Mutating a nanobody against a DUF4398 domain-containing protein

The target is a DUF4398 domain-containing protein, or one domain of it: MSIRWMMAAGLAALTLSGCASNDPAPLEQMRLTEQALEQAKAVGATDDVAELKLAQDKYAAAQIAMTAESYKKARLLAEQAELDARLAESKVLTQKSKDQLGELDKSLKRLRKQLGETD

The binder is a nanobody that starts as: QVQLQESGGGLEQPGGSLRLSCATSGVDFDKYYIGWYRQAPGKQRELVATFLSLGRTYYADFVEGRFTISRDNAKNTVYLQMNGLRPEDTAVYYCHAFRIDLDELRILRYWGQGTQVTVSS

Co-folded model of the target and the binder:
């Protein structure tokens, strides 16, 4: 009989970490968060929008967690940053809509005065 | 080819100063987080300071305003100015280059060889 039974002992070392289901690097979530930040800035959000500032701070914290291989923490921070960035975007768009409605209301009042003017 | 070469370590007294340098090649400063880690005897390697994206920098809490990270793009060099040195700052300091490539969805990480900083007690 050949001695081809030596291979089994060398493969057991791969399970030493004990956490085979460790969170993978959250690369897709980091991409989504960066896109959300870009979208908020594109509609006009600036650092004076509180949610944009929060999103940027959380994204920086997620980047730090990535360097530390703390991938669960990085994912959670990036998810929170994405939500804050999307809220910043929504606040800016809502304010723009309110401004547009305000300008329309002024135009209608001027027209109403012109049509209803006496004397 | 990415290469990182540290220099500037040495022996110093408490309260003294040192300036570490990390000469880089093959590293795009616009795409890499370049910074410093340290490892004291018997301890795990820990982040000291790093450049991040969008002009941001990070300092660990233990730095307490004593260290400053800077860079000279013309010389492809990153610096760590260390002031107010304490015995607990004794460690090997490593230059670290880290890139999150969001287009190819991969992480690239490189280390220098380390430079010893010793602060006498």
């Amino acid at each position: 009989m050949s001695i081809r039974w030596m291979m089994a002992a060398g493969l057991a070392a791969l399970t030493l970490s004990g956490c085979a289901s460790n969170d993978p690097a959250p690369l897709e979530q980091m991409r989504l968060t960066e896109q959300a930040l870009e979208q908020a800035k594109a509609v006009g959000a600036t650092d004076d929008v509180a949610e944009l500032k929060l999103a940027q701070d959380k994204y920086a914290a997620a980047q730090i967690a990535m360097t530390a291989e703390s991938y669960k923490k990085a994912r959670l921070l990036a998810e929170q940053a994405e939500l804050d960035a999307r809220l910043a975007e929504s606040k800016v768009l809502t304010q723009k809509s309110k401004d547009q409605l305000g300008e329309l209301d002024k135009s209608l009042k001027r027209l109403r005065k012109q049509l209803g003017e006496t004397d | 080819q990415v290469q990182l070469q540290e220099s500037g370590g040495g022996l110093e007294q408490p309260g003294g100063s040192l300036r570490l340098s990390c000469a880089t090649s093959g590293v795009d400063f616009d795409k890499y987080y370049i910074g410093w880690y340290r490892q004291a005897p018997g301890k795990q390697r820990e982040l000291v300071a790093t450049f991040l994206s969008l002009g941001r920098t990070y300092y660990a809490d233990f730095v307490e305003g004593r260290f400053t990270i800077s860079r000279d793009n013309a010389k492809n060099t990153v610096y760590l100015q260390m002031n107010g040195l304490r015995p607990e700052d004794t460690a090997v300091y490593y230059c670290h280059a880290f890139r999150i490539d969001l287009d190819e969805l991969r992480i690239l990480r490189y280390w220098g060889q380390g430079t010893q900083v010793t602060v006498s007690s």

The site is mostly helical and spans two stretches of the target, Ala25 to Lys41 and Gln56 to Tyr71. Numbering runs sequentially along each chain, with no antibody scheme. Every structure and binding effect here is predicted by computation rather than measured. Each step is compared with the baseline, the best design so far.

Does Arg109Tyr improve predicted binding? No, it is a large regression. In the binder's CDR3, Arg109 hydrogen-bonds to the backbone of target Thr67 and forms a salt bridge with target Glu69. Tyrosine lacks the charge for that bridge, but the variant's pose is too uncertain to say what it does instead. Arginine stays.

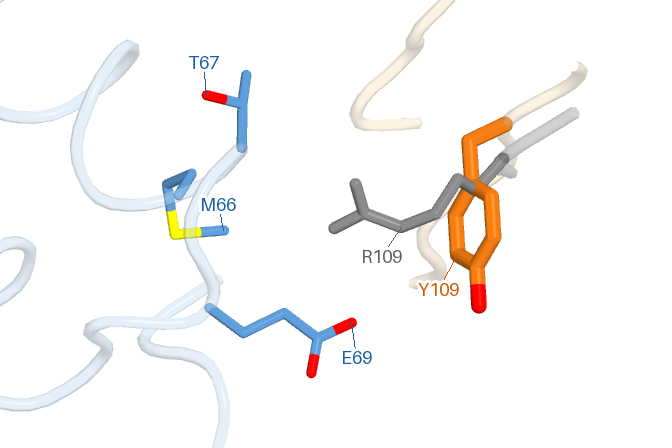
Arg109Tyr near target Met66, Thr67 and Glu69, with the old side chain gray, the new one orange and target residues blue. Only one of the repeated predictions is pictured each time, with dashes for its possible hydrogen bonds; a bond that most other predictions lack is treated as absent in the text.

What does Arg56Asn do to predicted affinity? It reduces it. This CDR2 arginine rests against target Gln56 and pairs with target Asp57. Asparagine, shorter and neutral, finds no lasting partner, and binder Leu47 leaves target Ile64. The baseline stands.

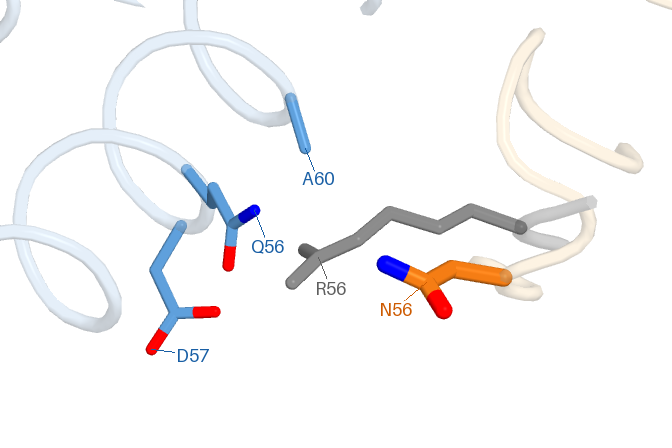
Arg56Asn near target Gln56, Asp57 and Ala60.

Does modelled binding rise after Ile107Gln? Yes, it rises. In CDR3, packing against target Tyr71 gives way to a hydrogen bond with it. The pose also moves: binder Arg45 gains a salt bridge to target Glu69, while binder Ser53 loses its bond to target Gln63. The benefit may therefore extend beyond the new amide. Gln107 joins the baseline.

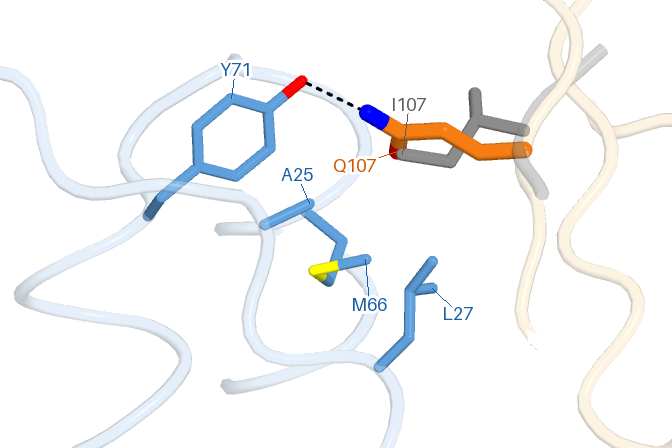
Ile107Gln near target Ala25, Leu27, Met66 and Tyr71.

With Leu102Gln, is the binder predicted to become less sticky? Yes, less sticky. This CDR3 leucine lies against the target's Met30, Arg31 and Glu34. Glutamine keeps Arg31 and hydrogen-bonds to Glu34 but loses Met30, suggesting that a polar bond does not repay the lost nonpolar packing. We keep leucine.

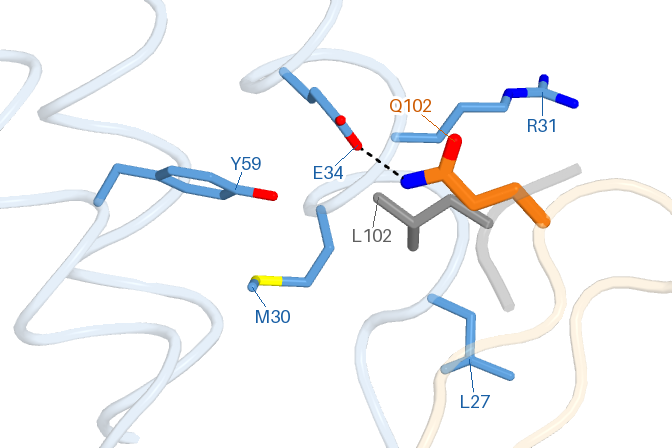
Leu102Gln near target Leu27, Met30, Arg31 and Glu34.

Is Asp103Gln/Arg109Ser an improvement in computed binding? No, it is a major setback. Binder position 103, in CDR3, only grazes target Arg31 either way. In this baseline, Arg109 bonds to the target's Tyr71 and the backbone of its Met66 and Thr67. Serine holds nothing steadily, and the pose shifts. That loss is the likelier cause, though the mutations are not tested apart. Neither is kept.

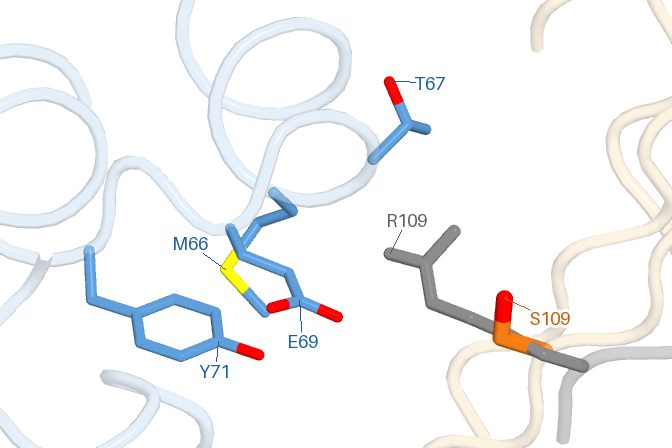
Arg109Ser near target Met66, Thr67, Glu69 and Tyr71.

How does Phe98Leu/Leu102Lys affect expected affinity? It lowers it. At CDR3 position 98, leucine touches target Met66 and Thr67, as phenylalanine does. Lys102 preserves the old packing partners and adds a salt bridge to target Glu34, while binder Arg45 loses its bridge to target Glu69. A new charge pair thus guarantees no net gain, and we discard both mutations.

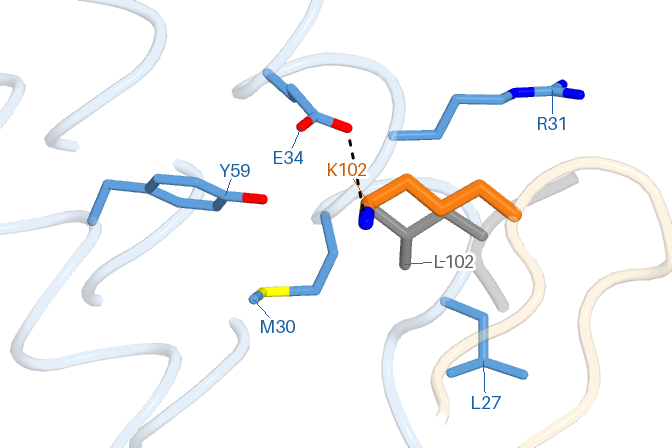
Leu102Lys near target Met30, Arg31 and Glu34.

Does predicted binding go up with Leu102Phe? Yes, it goes up. The ring covers target Met30 and Arg31, though it misses leucine's contact with target Glu34. The pose adjusts, bringing binder Leu52 onto target Ala60 and Gln63. A broad nonpolar face plausibly suits the methionine and the arginine's hydrocarbon stem. Phe102 is carried forward.

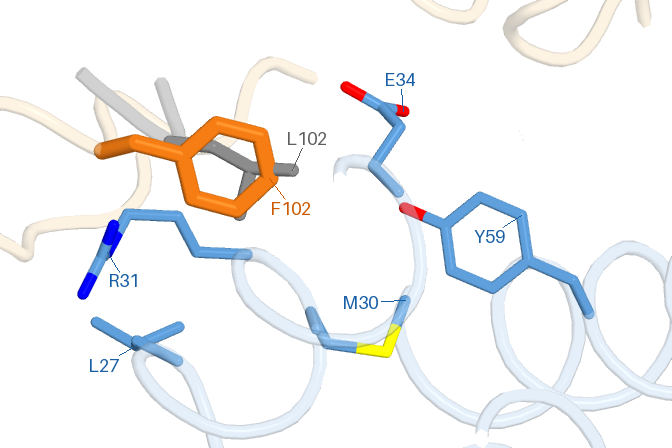
Leu102Phe near target Met30, Arg31 and Glu34.

Does Tyr33Leu make the modelled binder less sticky? No, it is about equally sticky. The CDR1 tyrosine leans on target Gln63 and Thr67, whereas leucine reaches only Gln63. Binder Tyr37 and His96 make new contacts with target Thr67, perhaps compensating. The baseline keeps tyrosine.

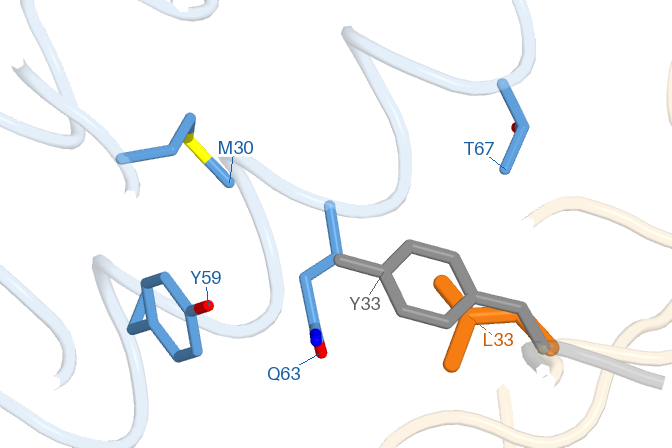
Tyr33Leu near target Tyr59, Gln63 and Thr67.

Does Phe98Leu alone improve predicted binding? No, it is a regression. Both side chains meet target Met66 and Thr67, but binder Ile100 and Gln107 lose their packing against target Met30 and Leu27, respectively. The larger ring may help position the rest of CDR3, and it stays.

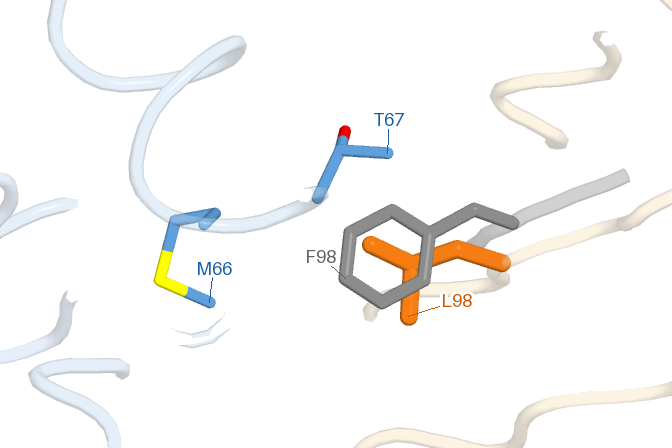
Phe98Leu near target Met66 and Thr67.

What does Tyr33Phe/Arg109Tyr do to computed affinity? It reduces it sharply. Phe33 retains target Gln63 but not Thr67. Tyr109 bonds to target Tyr71, giving up arginine's hold on the target's Thr67 backbone and Glu69. Since Arg109Tyr also fares badly alone, it is the main suspect. Both mutations are dropped.

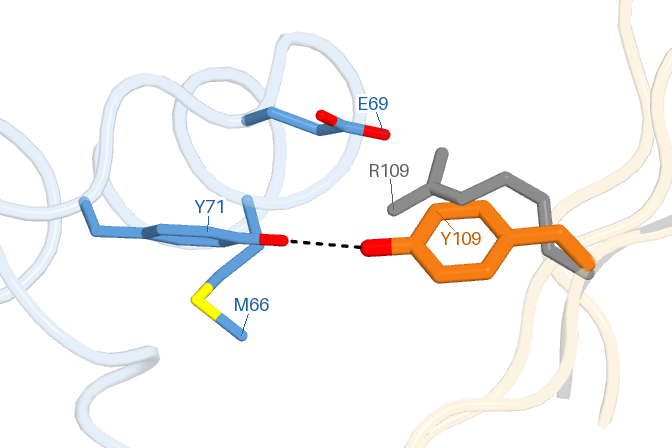
Arg109Tyr near target Met66, Glu69 and Tyr71, with the old binder laid onto the new pose.

Does expected binding rise after Leu52Tyr/Phe102Met? No, it stays roughly flat. In CDR2, Tyr52 keeps target Ala60 and Ile64 but loses Gln63. Met102 retains target Met30 and Arg31, adds Glu34, and bonds to Arg31 through its own backbone. Methionine may be an adequate nonpolar substitute, but with two mutations and a shifted pose, opposing effects could be cancelling. We take neither.

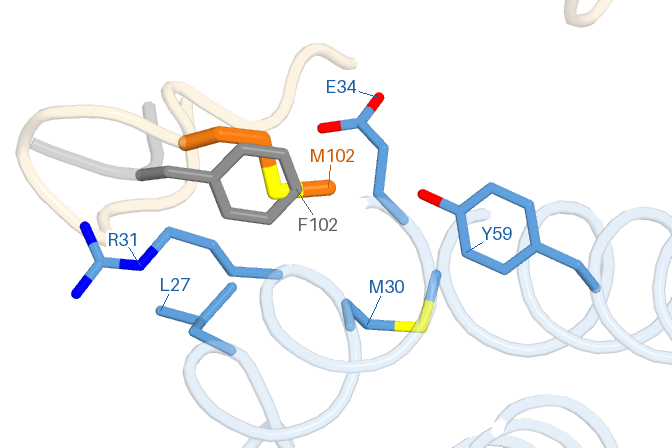
Phe102Met near target Met30, Arg31 and Glu34.

With Ser53Asn, does the predicted grip loosen? Yes, it loosens. This CDR2 serine hydrogen-bonds to target Glu34 and Gln63, linking the two stretches of the site. Asparagine keeps only a side-chain bond to Gln63, and binder Leu54 comes off target Leu37. The small hydroxyl seems to fit better than the longer amide, and serine remains.

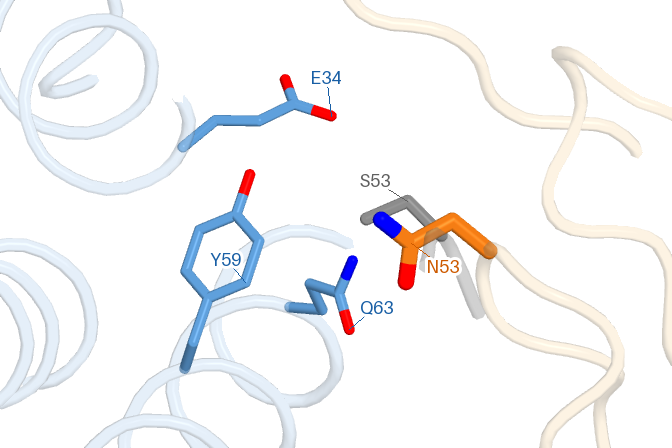
Ser53Asn near target Glu34, Tyr59 and Gln63.

Is Tyr33Ile an improvement in modelled binding? No, it is neither clearly better nor worse. Like leucine, isoleucine holds target Gln63 and lets go of Thr67, while binder Tyr37 gains a bond to that threonine's backbone. The aromatic ring at 33 appears dispensable, but the baseline is unchanged.

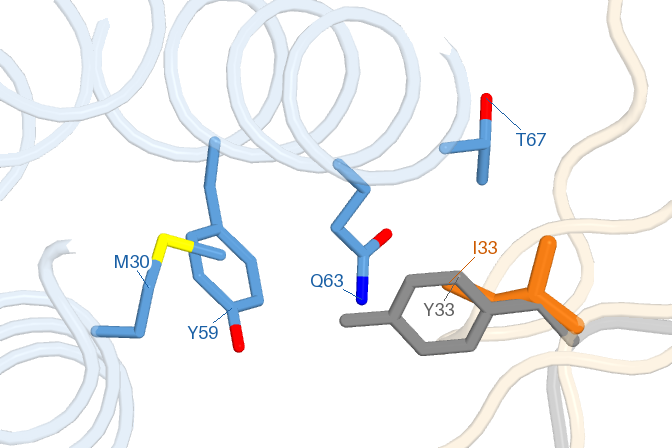
Tyr33Ile near target Tyr59, Gln63 and Thr67.

What happens to predicted affinity with Arg56Val? It falls. Arginine packs against target Gln56, bonds to its backbone and pairs with target Asp57, while valine makes no stable contact. A polar and a nonpolar replacement have now both lost ground, which points to reach and positive charge. We keep arginine.

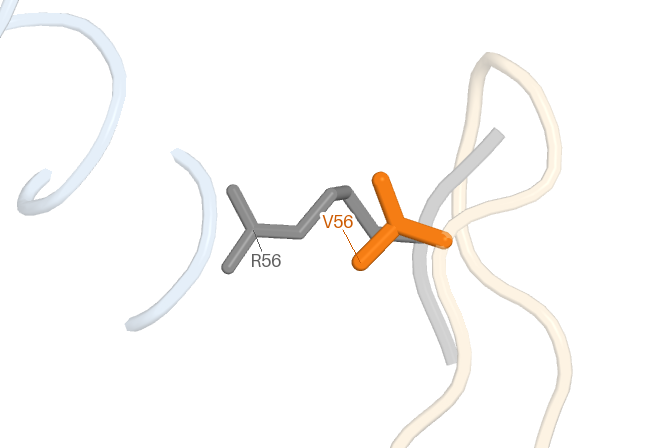
Arg56Val, with the old binder laid onto the new pose and no target residue close enough to draw.

Does computed binding increase with Phe102Leu/Arg106Glu? No, it falls steeply. Leu102 keeps target Met30 and Arg31 and regains Glu34, but binder Leu52 slips off target Ala60 and Gln63. CDR3 position 106 merely brushes target Leu27 with either side chain. Undoing an earlier gain probably costs something, and the contacts do not explain any further cost of the charge reversal. The baseline holds.

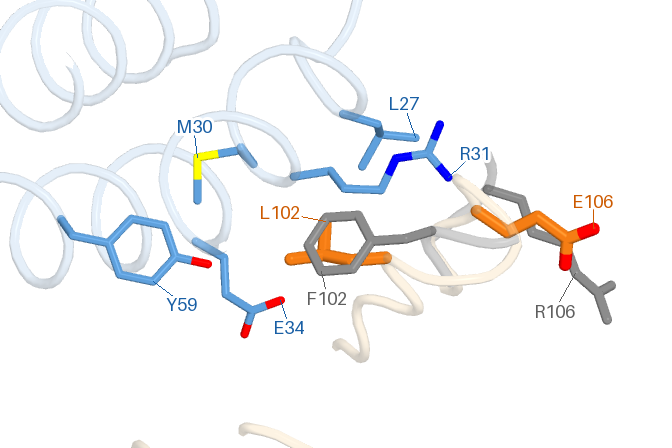
Phe102Leu/Arg106Glu near target Leu27, Met30, Arg31 and Glu34.

Is the binder expected to be less sticky with Tyr58Phe? No, it is about as sticky. Either ring at this CDR2 position sits against target Ile64, so the hydroxyl seems to add little. Tyrosine stays.

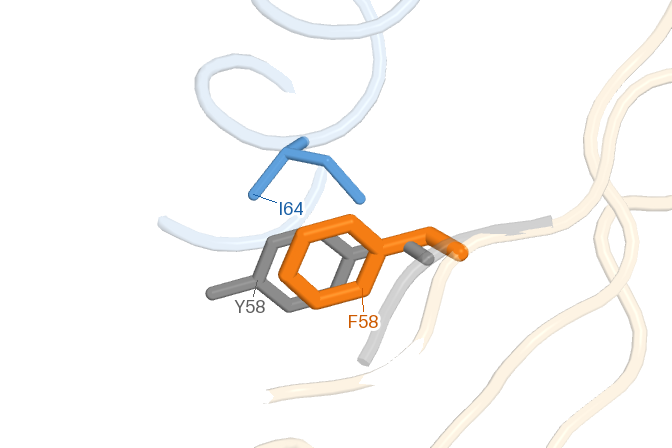
Tyr58Phe near target Ile64.

Does Ile100Leu/Gln107Ile improve predicted binding? Yes, it is an improvement. In CDR3, Leu100 keeps target Met30 and Met66 and also reaches Leu27. Ile107 still lies against target Leu27 and Tyr71, without glutamine's hydrogen bond. Fuller nonpolar packing may explain the gain, though neither mutation is isolated here. Both are kept, so position 107 returns to its starting residue, a hint that its preference depends on its neighbours.

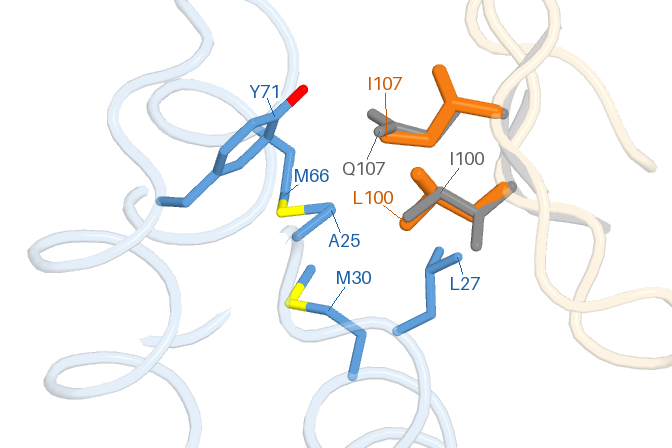
Ile100Leu/Gln107Ile near target Leu27, Met30, Met66 and Tyr71.

The best design overall differs from the start by Ile100Leu/Leu102Phe and is predicted to bind far better, with a confidently modelled interface: QVQLQESGGGLEQPGGSLRLSCATSGVDFDKYYIGWYRQAPGKQRELVATFLSLGRTYYADFVEGRFTISRDNAKNTVYLQMNGLRPEDTAVYYCHAFRLDFDELRILRYWGQGTQVTVSS

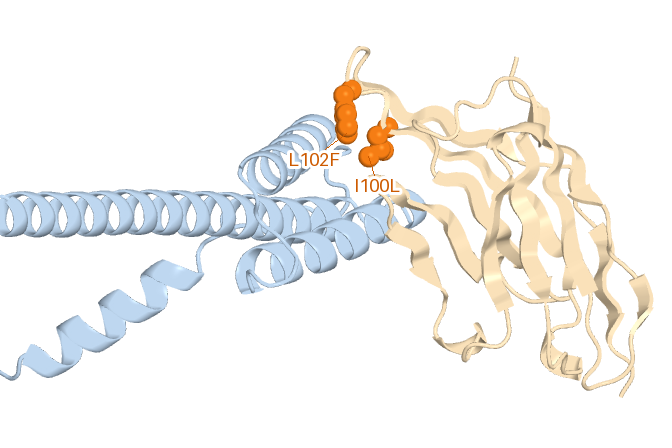
The final complex, with the target pale blue, the binder pale orange and the side chains changed by Ile100Leu/Leu102Phe as orange spheres.

What, then, does this target want from a binder? The predictions favor a nonpolar CDR3 surface over the target's Leu27, Met30 and Met66, supplied by Phe98, Leu100 and Phe102. They also favor two long, positive side chains, binder Arg56 for target Asp57 and binder Arg109 for target Glu69 and the nearby backbone. Binder Ser53 provides a small hydrogen-bonding link between target Glu34 and Gln63.

The predictions leave the binder more freedom at 33, where tyrosine, leucine or isoleucine serves, and at 58, where tyrosine or phenylalanine does. Position 107 takes glutamine or isoleucine, apparently according to context. They argue against replacing either key arginine, shrinking Phe98 to leucine, enlarging Ser53 to asparagine, or trading nonpolar packing at 102 for a polar contact.